Researcher: The target is an archaeal DUF192 domain-containing protein: MKLKINNEFYEFTLCNTFFSKFKGLMFSKKKNLLFSFPVKTKPLIHMFFVFYPITIITLDESYRILEYKYIYPFQLFLPKYKVKYILEIPKKIEANKVFFIDKAY

The starting minibinder is: NEEFEEVKEAFRNLPPDMKEPGKIMAEFLKSGRYEKMKEKALKTAEDQDEEIREQIFDLFDLMEELKEVAEEMEAANQ

Modeller: All structures and outcomes here are computed predictions, untested by experiment.

Researcher: The first round changes the binder's methionine 37 to leucine, in helix 3, where it rests on target Phe48. How is the favourability of binding affected?

Modeller: It is predicted to rise, and the mutation is kept. Leu37 holds Phe48 and adds target Leu76, so its branched shape may fit this hydrophobic patch better. The pose also shifts, bringing helix 1 onto target Phe18.

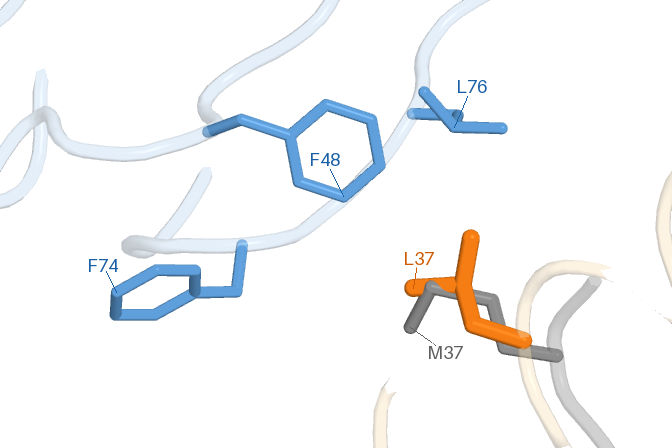
Methionine 37 (gray) to leucine (orange), with target Phe48, Phe74 and Leu76 (blue). Here and below, any dashes link polar atoms that lie close in one sampled model; a bond that most other predictions lack is treated as absent in the text.

Researcher: Binder Val7, in helix 1, touches target Phe18 and Phe22. Does valine 7 to isoleucine weaken or strengthen the grip?

Modeller: Neither; the predicted grip is essentially unchanged, so valine stays. Isoleucine adds target Phe19 while binder Phe4 loses Phe18, perhaps an even trade.

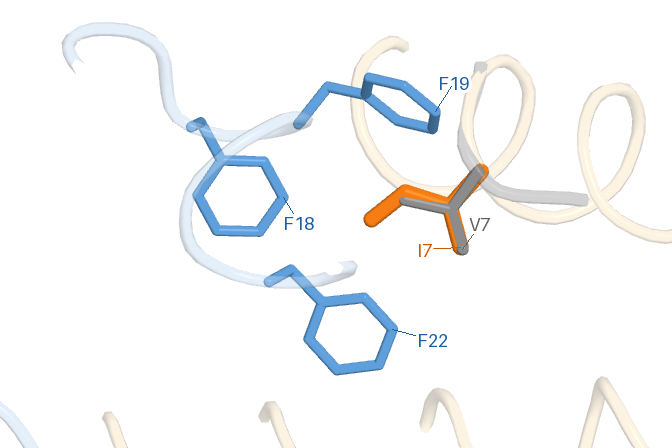
Valine 7 to isoleucine, with target Phe18, Phe19 and Phe22.

Researcher: Next come glutamate 3 to aspartate, in helix 1 against target Phe18, and leucine 14 to phenylalanine, in a loop against target Phe27. Would you agree or disagree that this beats the running best?

Modeller: Agree, it is predicted to bind better, and both are kept. Asp3 stays on Phe18, while Phe14 touches target Lys23 as well as Phe27. The ring may cover more surface, but neither mutation can be credited alone.

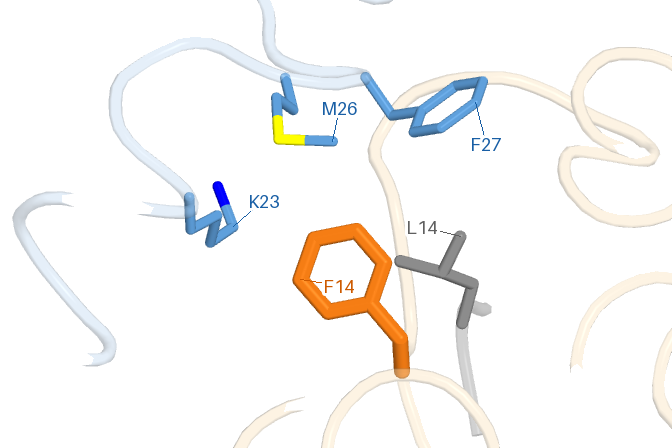
Leucine 14 to phenylalanine, with target Lys23, Met26 and Phe27.

Researcher: Binder Leu37 now only grazes target Phe48 and Phe74. Would you anticipate weaker binding from leucine 37 to asparagine?

Modeller: Yes, much weaker binding is predicted. Asparagine grazes the same rings, but contacts disappear elsewhere, including binder Phe11 on target Phe27. A hydrophobic residue here may help seat the whole binder.

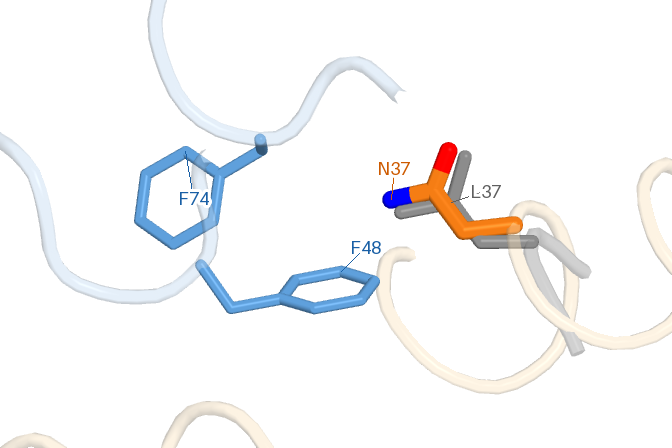
Leucine 37 to asparagine, with target Phe48 and Phe74.

Researcher: Binder Val7 now lies among target Phe18, Phe19 and Phe22. How would you describe the impact of valine 7 to phenylalanine?

Modeller: Strongly negative, by prediction. The ring keeps Phe19 and Phe22 but loses Phe18, and binder Asp3 and Glu6 lose contacts too. It is probably too bulky for this cluster.

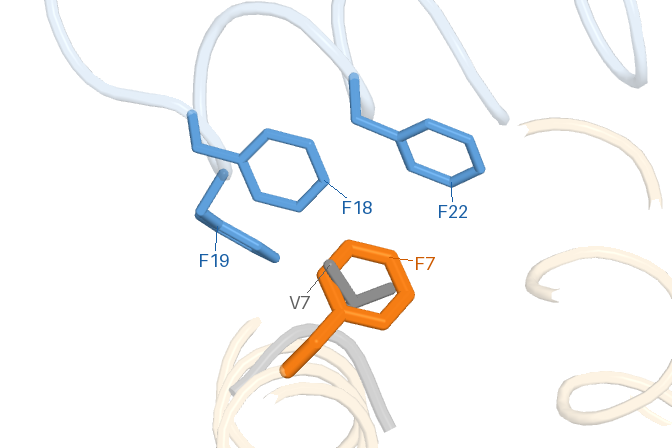
Valine 7 to phenylalanine, with target Phe18, Phe19 and Phe22.

Researcher: In helix 2, binder Met25 lies against target Phe27 and Phe49. What does methionine 25 to valine do to the favourability of binding?

Modeller: It goes down in the prediction. Valine touches both rings, but binder Phe11 and Pro21 lose Phe27. A short, branched side chain may alter how its neighbours settle.

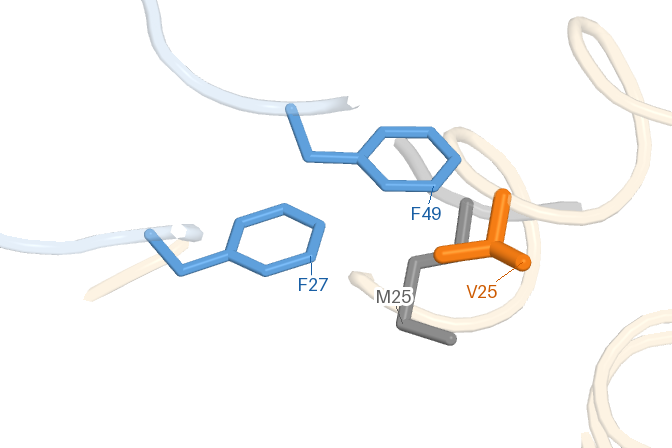
Methionine 25 to valine, with target Phe27 and Phe49.

Researcher: This round pairs phenylalanine 28 to arginine, in helix 2 against target Phe48, Phe49 and Phe74, with isoleucine 56 to phenylalanine, in helix 4 against target Leu44. Is the grip weakened or strengthened?

Modeller: The modelled grip weakens, so neither is kept. Phe56 adds target Leu78, but Arg28 loses Phe48. A charge among aromatic rings is a plausible cost, though either mutation could be responsible.

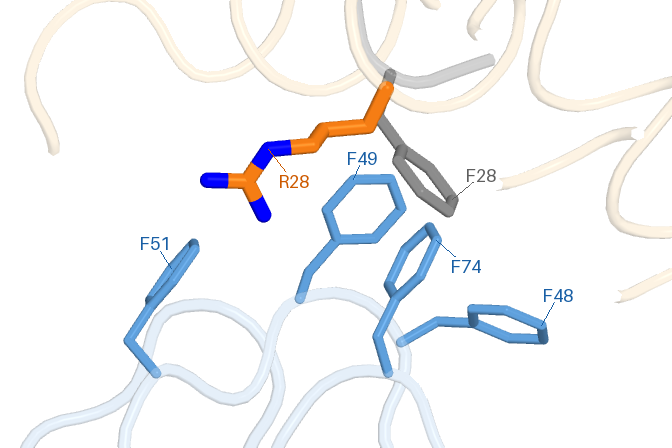
Phenylalanine 28 to arginine, with target Phe48, Phe49, Phe51 and Phe74.

Researcher: Binder Pro21, in helix 2, touches target Phe27. Suppose I claim that proline 21 to leucine improves on the running best. Do you agree?

Modeller: I disagree; predicted binding is far worse. The variant has no reliable placement on the target, so contacts cannot explain it. Proline's compact, rigid ring may help shape this stretch.

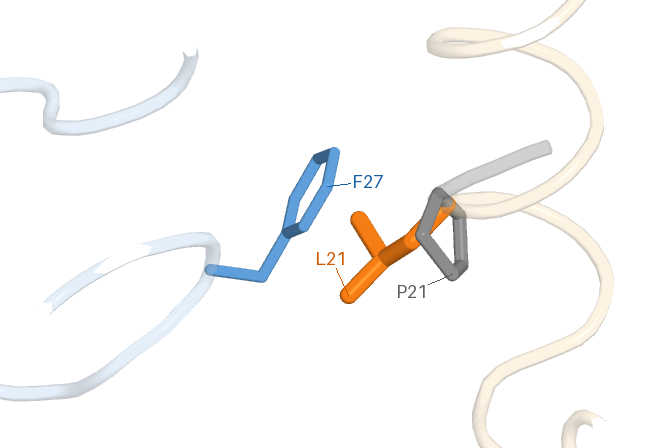
Proline 21 to leucine, with target Phe27.

Researcher: Now take valine 7 to methionine, among target Phe18, Phe19 and Phe22, with leucine 66 to asparagine, in helix 4 against Phe22. Should we expect poorer binding?

Modeller: Yes, far poorer binding is expected, and the pose is uncertain. Crowding at position 7 or lost hydrophobic packing at 66 could contribute, but the two cannot be separated.

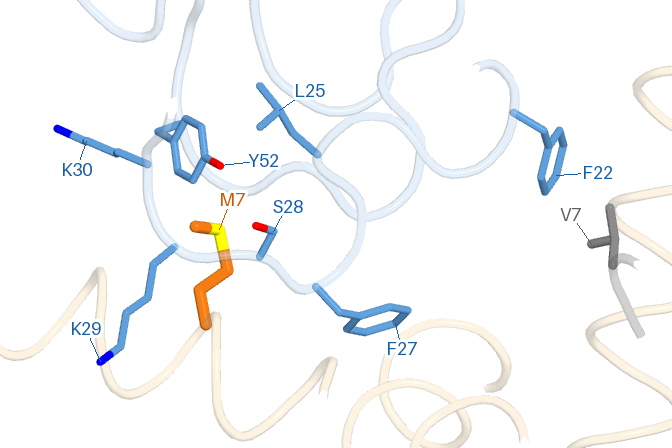
Valine 7 to methionine, laid onto the earlier design's pose, with target residues including Phe22, Leu25 and Phe27.

Researcher: Binder Arg33, in helix 3, leans on target Phe74. What is the impact of arginine 33 to phenylalanine?

Modeller: Negative, the prediction suggests. The ring still meets Phe74, while binder Leu37 gains target Phe48 and binder Leu59 loses target Leu76. These contacts don't explain the decline.

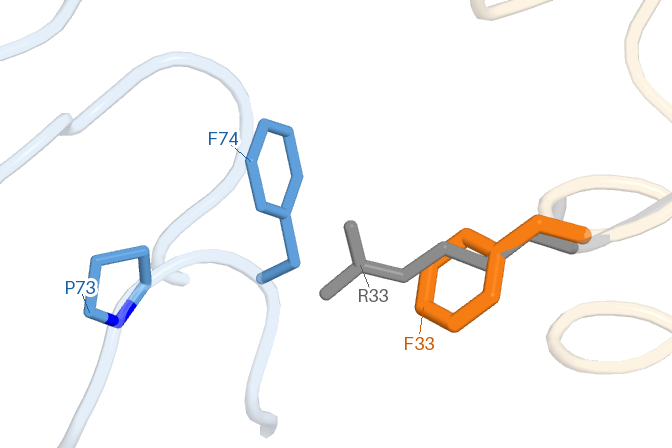
Arginine 33 to phenylalanine, with target Pro73 and Phe74.

Researcher: Consider methionine 25 to leucine with glutamine 55 to isoleucine. The methionine touches target Phe27 and Phe49. The glutamine, in helix 4, touches target Pro43 and Leu44 and hydrogen-bonds to the backbone of target Lys42 and Leu44. How does the favourability of binding respond?

Modeller: It is predicted to fall sharply, with no dependable pose. Isoleucine's side chain cannot form those hydrogen bonds, a likely cost, although the leucine may also hurt.

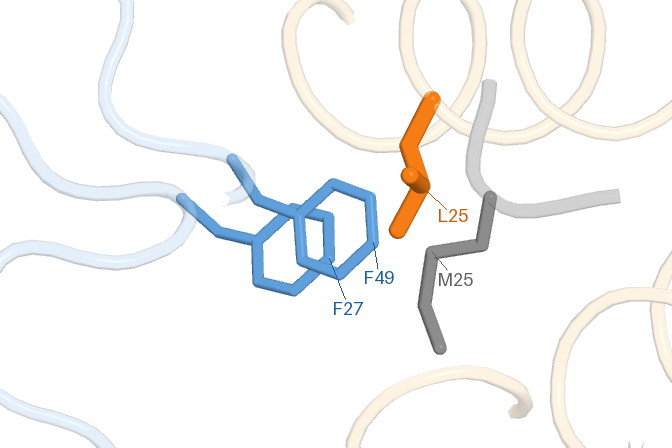
Methionine 25 to leucine, with target Phe27 and Phe49.

Researcher: Binder Leu62, in helix 4, meets target Phe18 and Phe22. Does leucine 62 to valine loosen or tighten the grip?

Modeller: It loosens the predicted grip. Valine retains both rings, but binder Gln55 loses its hydrogen bond to target Leu44, and binder Ile52 leaves target Leu78. The shorter side chain may reseat the helix.

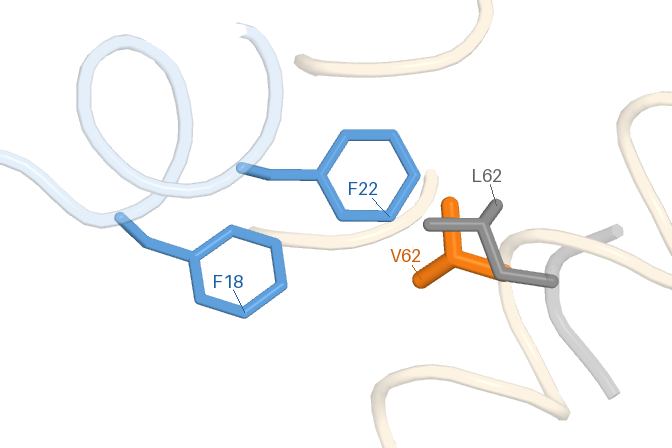
Leucine 62 to valine, with target Phe18 and Phe22.

Researcher: Back beside target Phe27 and Phe49, the claim is that methionine 25 to arginine makes a better binder. Agree or disagree?

Modeller: Disagree; it is predicted to bind far worse. Arg25 makes no lasting target contact, and helix 1 rearranges its contacts. This hydrophobic site probably accommodates a charge poorly.

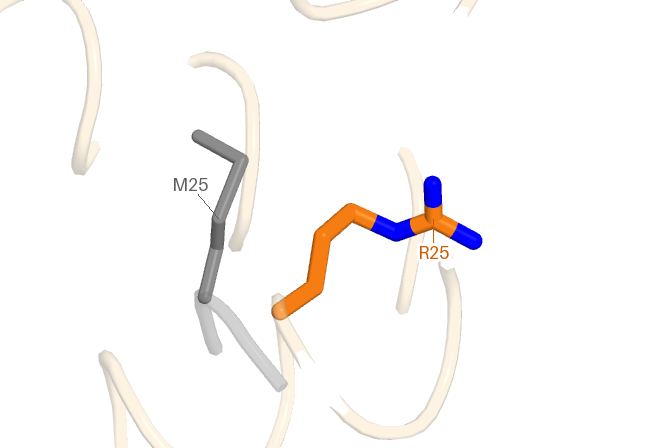
Methionine 25 to arginine, with the old binder laid onto the new pose and no target residue close enough to draw.

Researcher: Binder Phe28 sits against target Phe48, Phe49 and Phe74. Would phenylalanine 28 to tyrosine be expected to bind less well than the running best?

Modeller: No, better binding is expected, and tyrosine is kept. It retains all three rings, while binder Leu37 gains target Phe48 and Leu76, though other contacts with Phe74 and Leu76 are lost. Preserved aromatic packing with a small adjustment may explain it; no hydrogen bond from the hydroxyl to the target is evident.

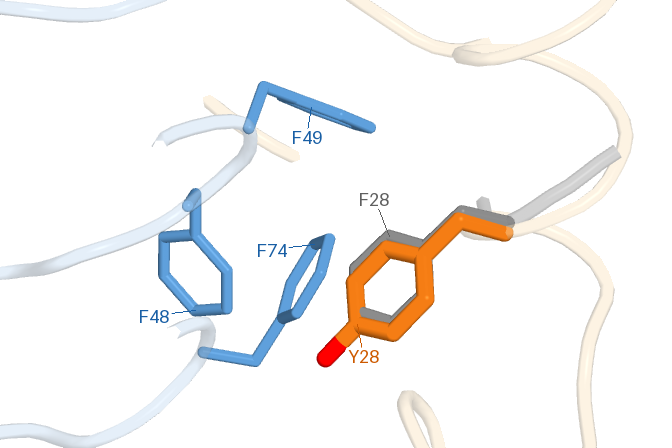
Phenylalanine 28 to tyrosine, with target Phe48, Phe49 and Phe74.

Researcher: Binder Gln48, in a loop, just brushes target Leu78. How would you rate the impact of glutamine 48 to glutamate?

Modeller: Negligible, by prediction, so glutamine stays. Glutamate also only brushes Leu78, and is probably too peripheral for its charge to matter.

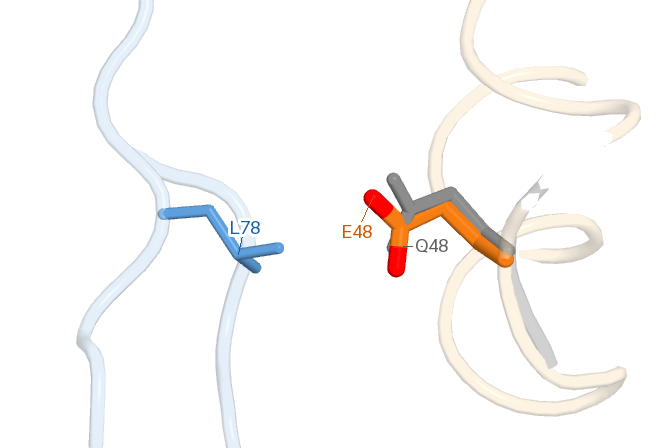
Glutamine 48 to glutamate, with target Leu78.

Researcher: In helix 4, binder Glu51 hydrogen-bonds to target Thr41, and binder Ile52 touches target Leu78. How do glutamate 51 to serine and isoleucine 52 to valine together affect the favourability of binding?

Modeller: It is predicted to stay about the same, and neither is kept. Val52 still reaches Leu78, while Ser51 loses the hydrogen bond, suggesting that bond contributes little.

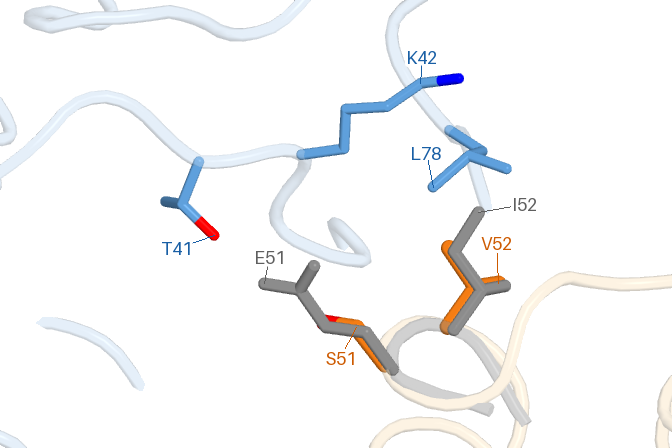
Isoleucine 52 to valine and glutamate 51 to serine, with target Thr41, Lys42 and Leu78.

Researcher: Binder Asp3 rests on target Phe18. Does aspartate 3 to glycine weaken or strengthen the grip?

Modeller: It greatly weakens the modelled grip. Glycine hardly reaches Phe18, and binder Phe4 and Leu62 lose that ring too. Removing the side chain and freeing the backbone may unsettle the start of helix 1.

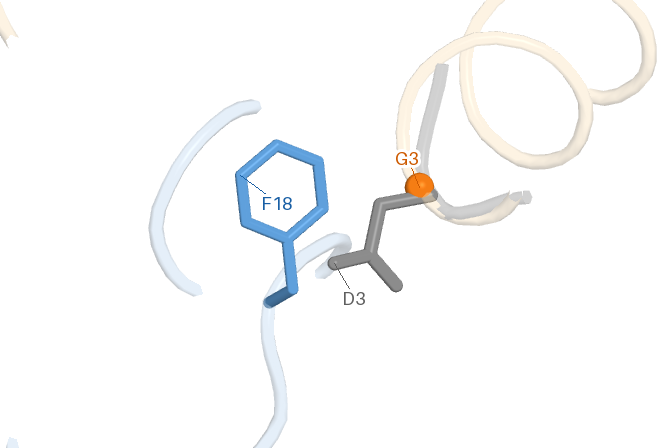
Aspartate 3 to glycine, with target Phe18.

Researcher: Take methionine 25 to serine, again at target Phe27 and Phe49. Would you agree that it outdoes the running best?

Modeller: No, its predicted binding is far worse. Serine keeps only Phe49, and helix 1 loses contacts with target Phe18 and Phe19. Together with valine and arginine, this suggests the site needs both length and hydrophobicity.

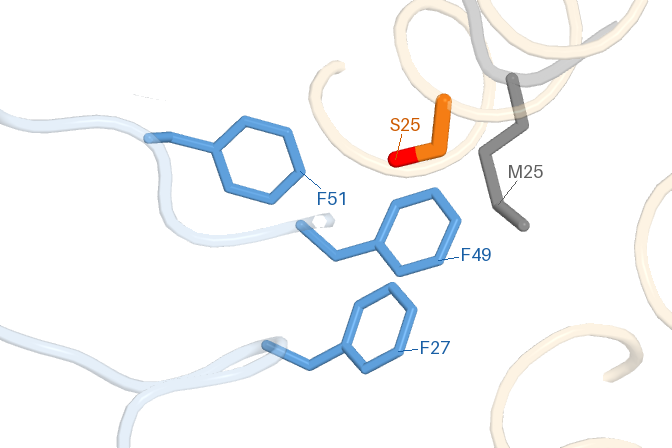
Methionine 25 to serine, the old binder laid onto the new pose, with target Phe27, Phe49 and Phe51.

Researcher: Which design is best overall?

Modeller: The one combining methionine 37 to leucine, glutamate 3 to aspartate, leucine 14 to phenylalanine and phenylalanine 28 to tyrosine. It is predicted to bind far better than the start, with a confidently modelled interface.

Its sequence is: NEDFEEVKEAFRNFPPDMKEPGKIMAEYLKSGRYEKLKEKALKTAEDQDEEIREQIFDLFDLMEELKEVAEEMEAANQ

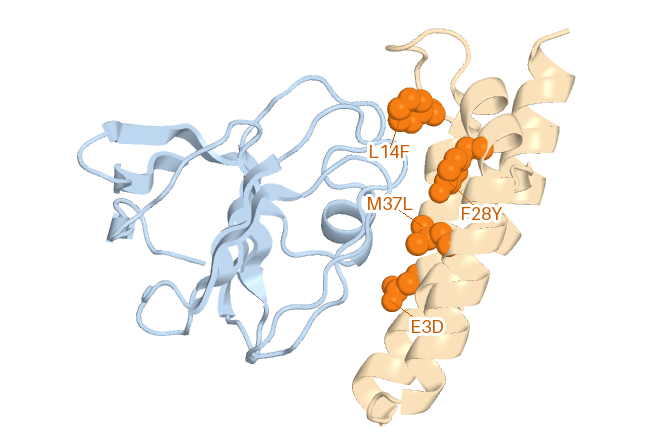
The final complex, with the target pale blue, the binder pale orange and side chains that differ from the start as orange spheres.

Researcher: What does this target want from a binder?

Modeller: The predictions favour well-fitted hydrophobic side chains over its many phenylalanines. On the target's Phe18, Phe19 and Phe22 cluster, they favour binder valine or isoleucine at 7 and leucines at 62 and 66, with Asp3 alongside. Around target Phe27 and Phe49, they favour binder Pro21 and the long, nonpolar Met25; binder Phe14 also sits here, though its gain is seen only together with Asp3. Around target Phe48, they favour an aromatic at binder position 28, preferably tyrosine, and leucine at 37.

Binder Gln55 supplies hydrogen bonds to the target backbone that look worth preserving, whereas binder positions 48, 51 and 52 appear more tolerant. The predictions disfavour glycine at 3, phenylalanine at 7 or 33, leucine at 21, short or charged residues at 25, asparagine at 37 and valine at 62.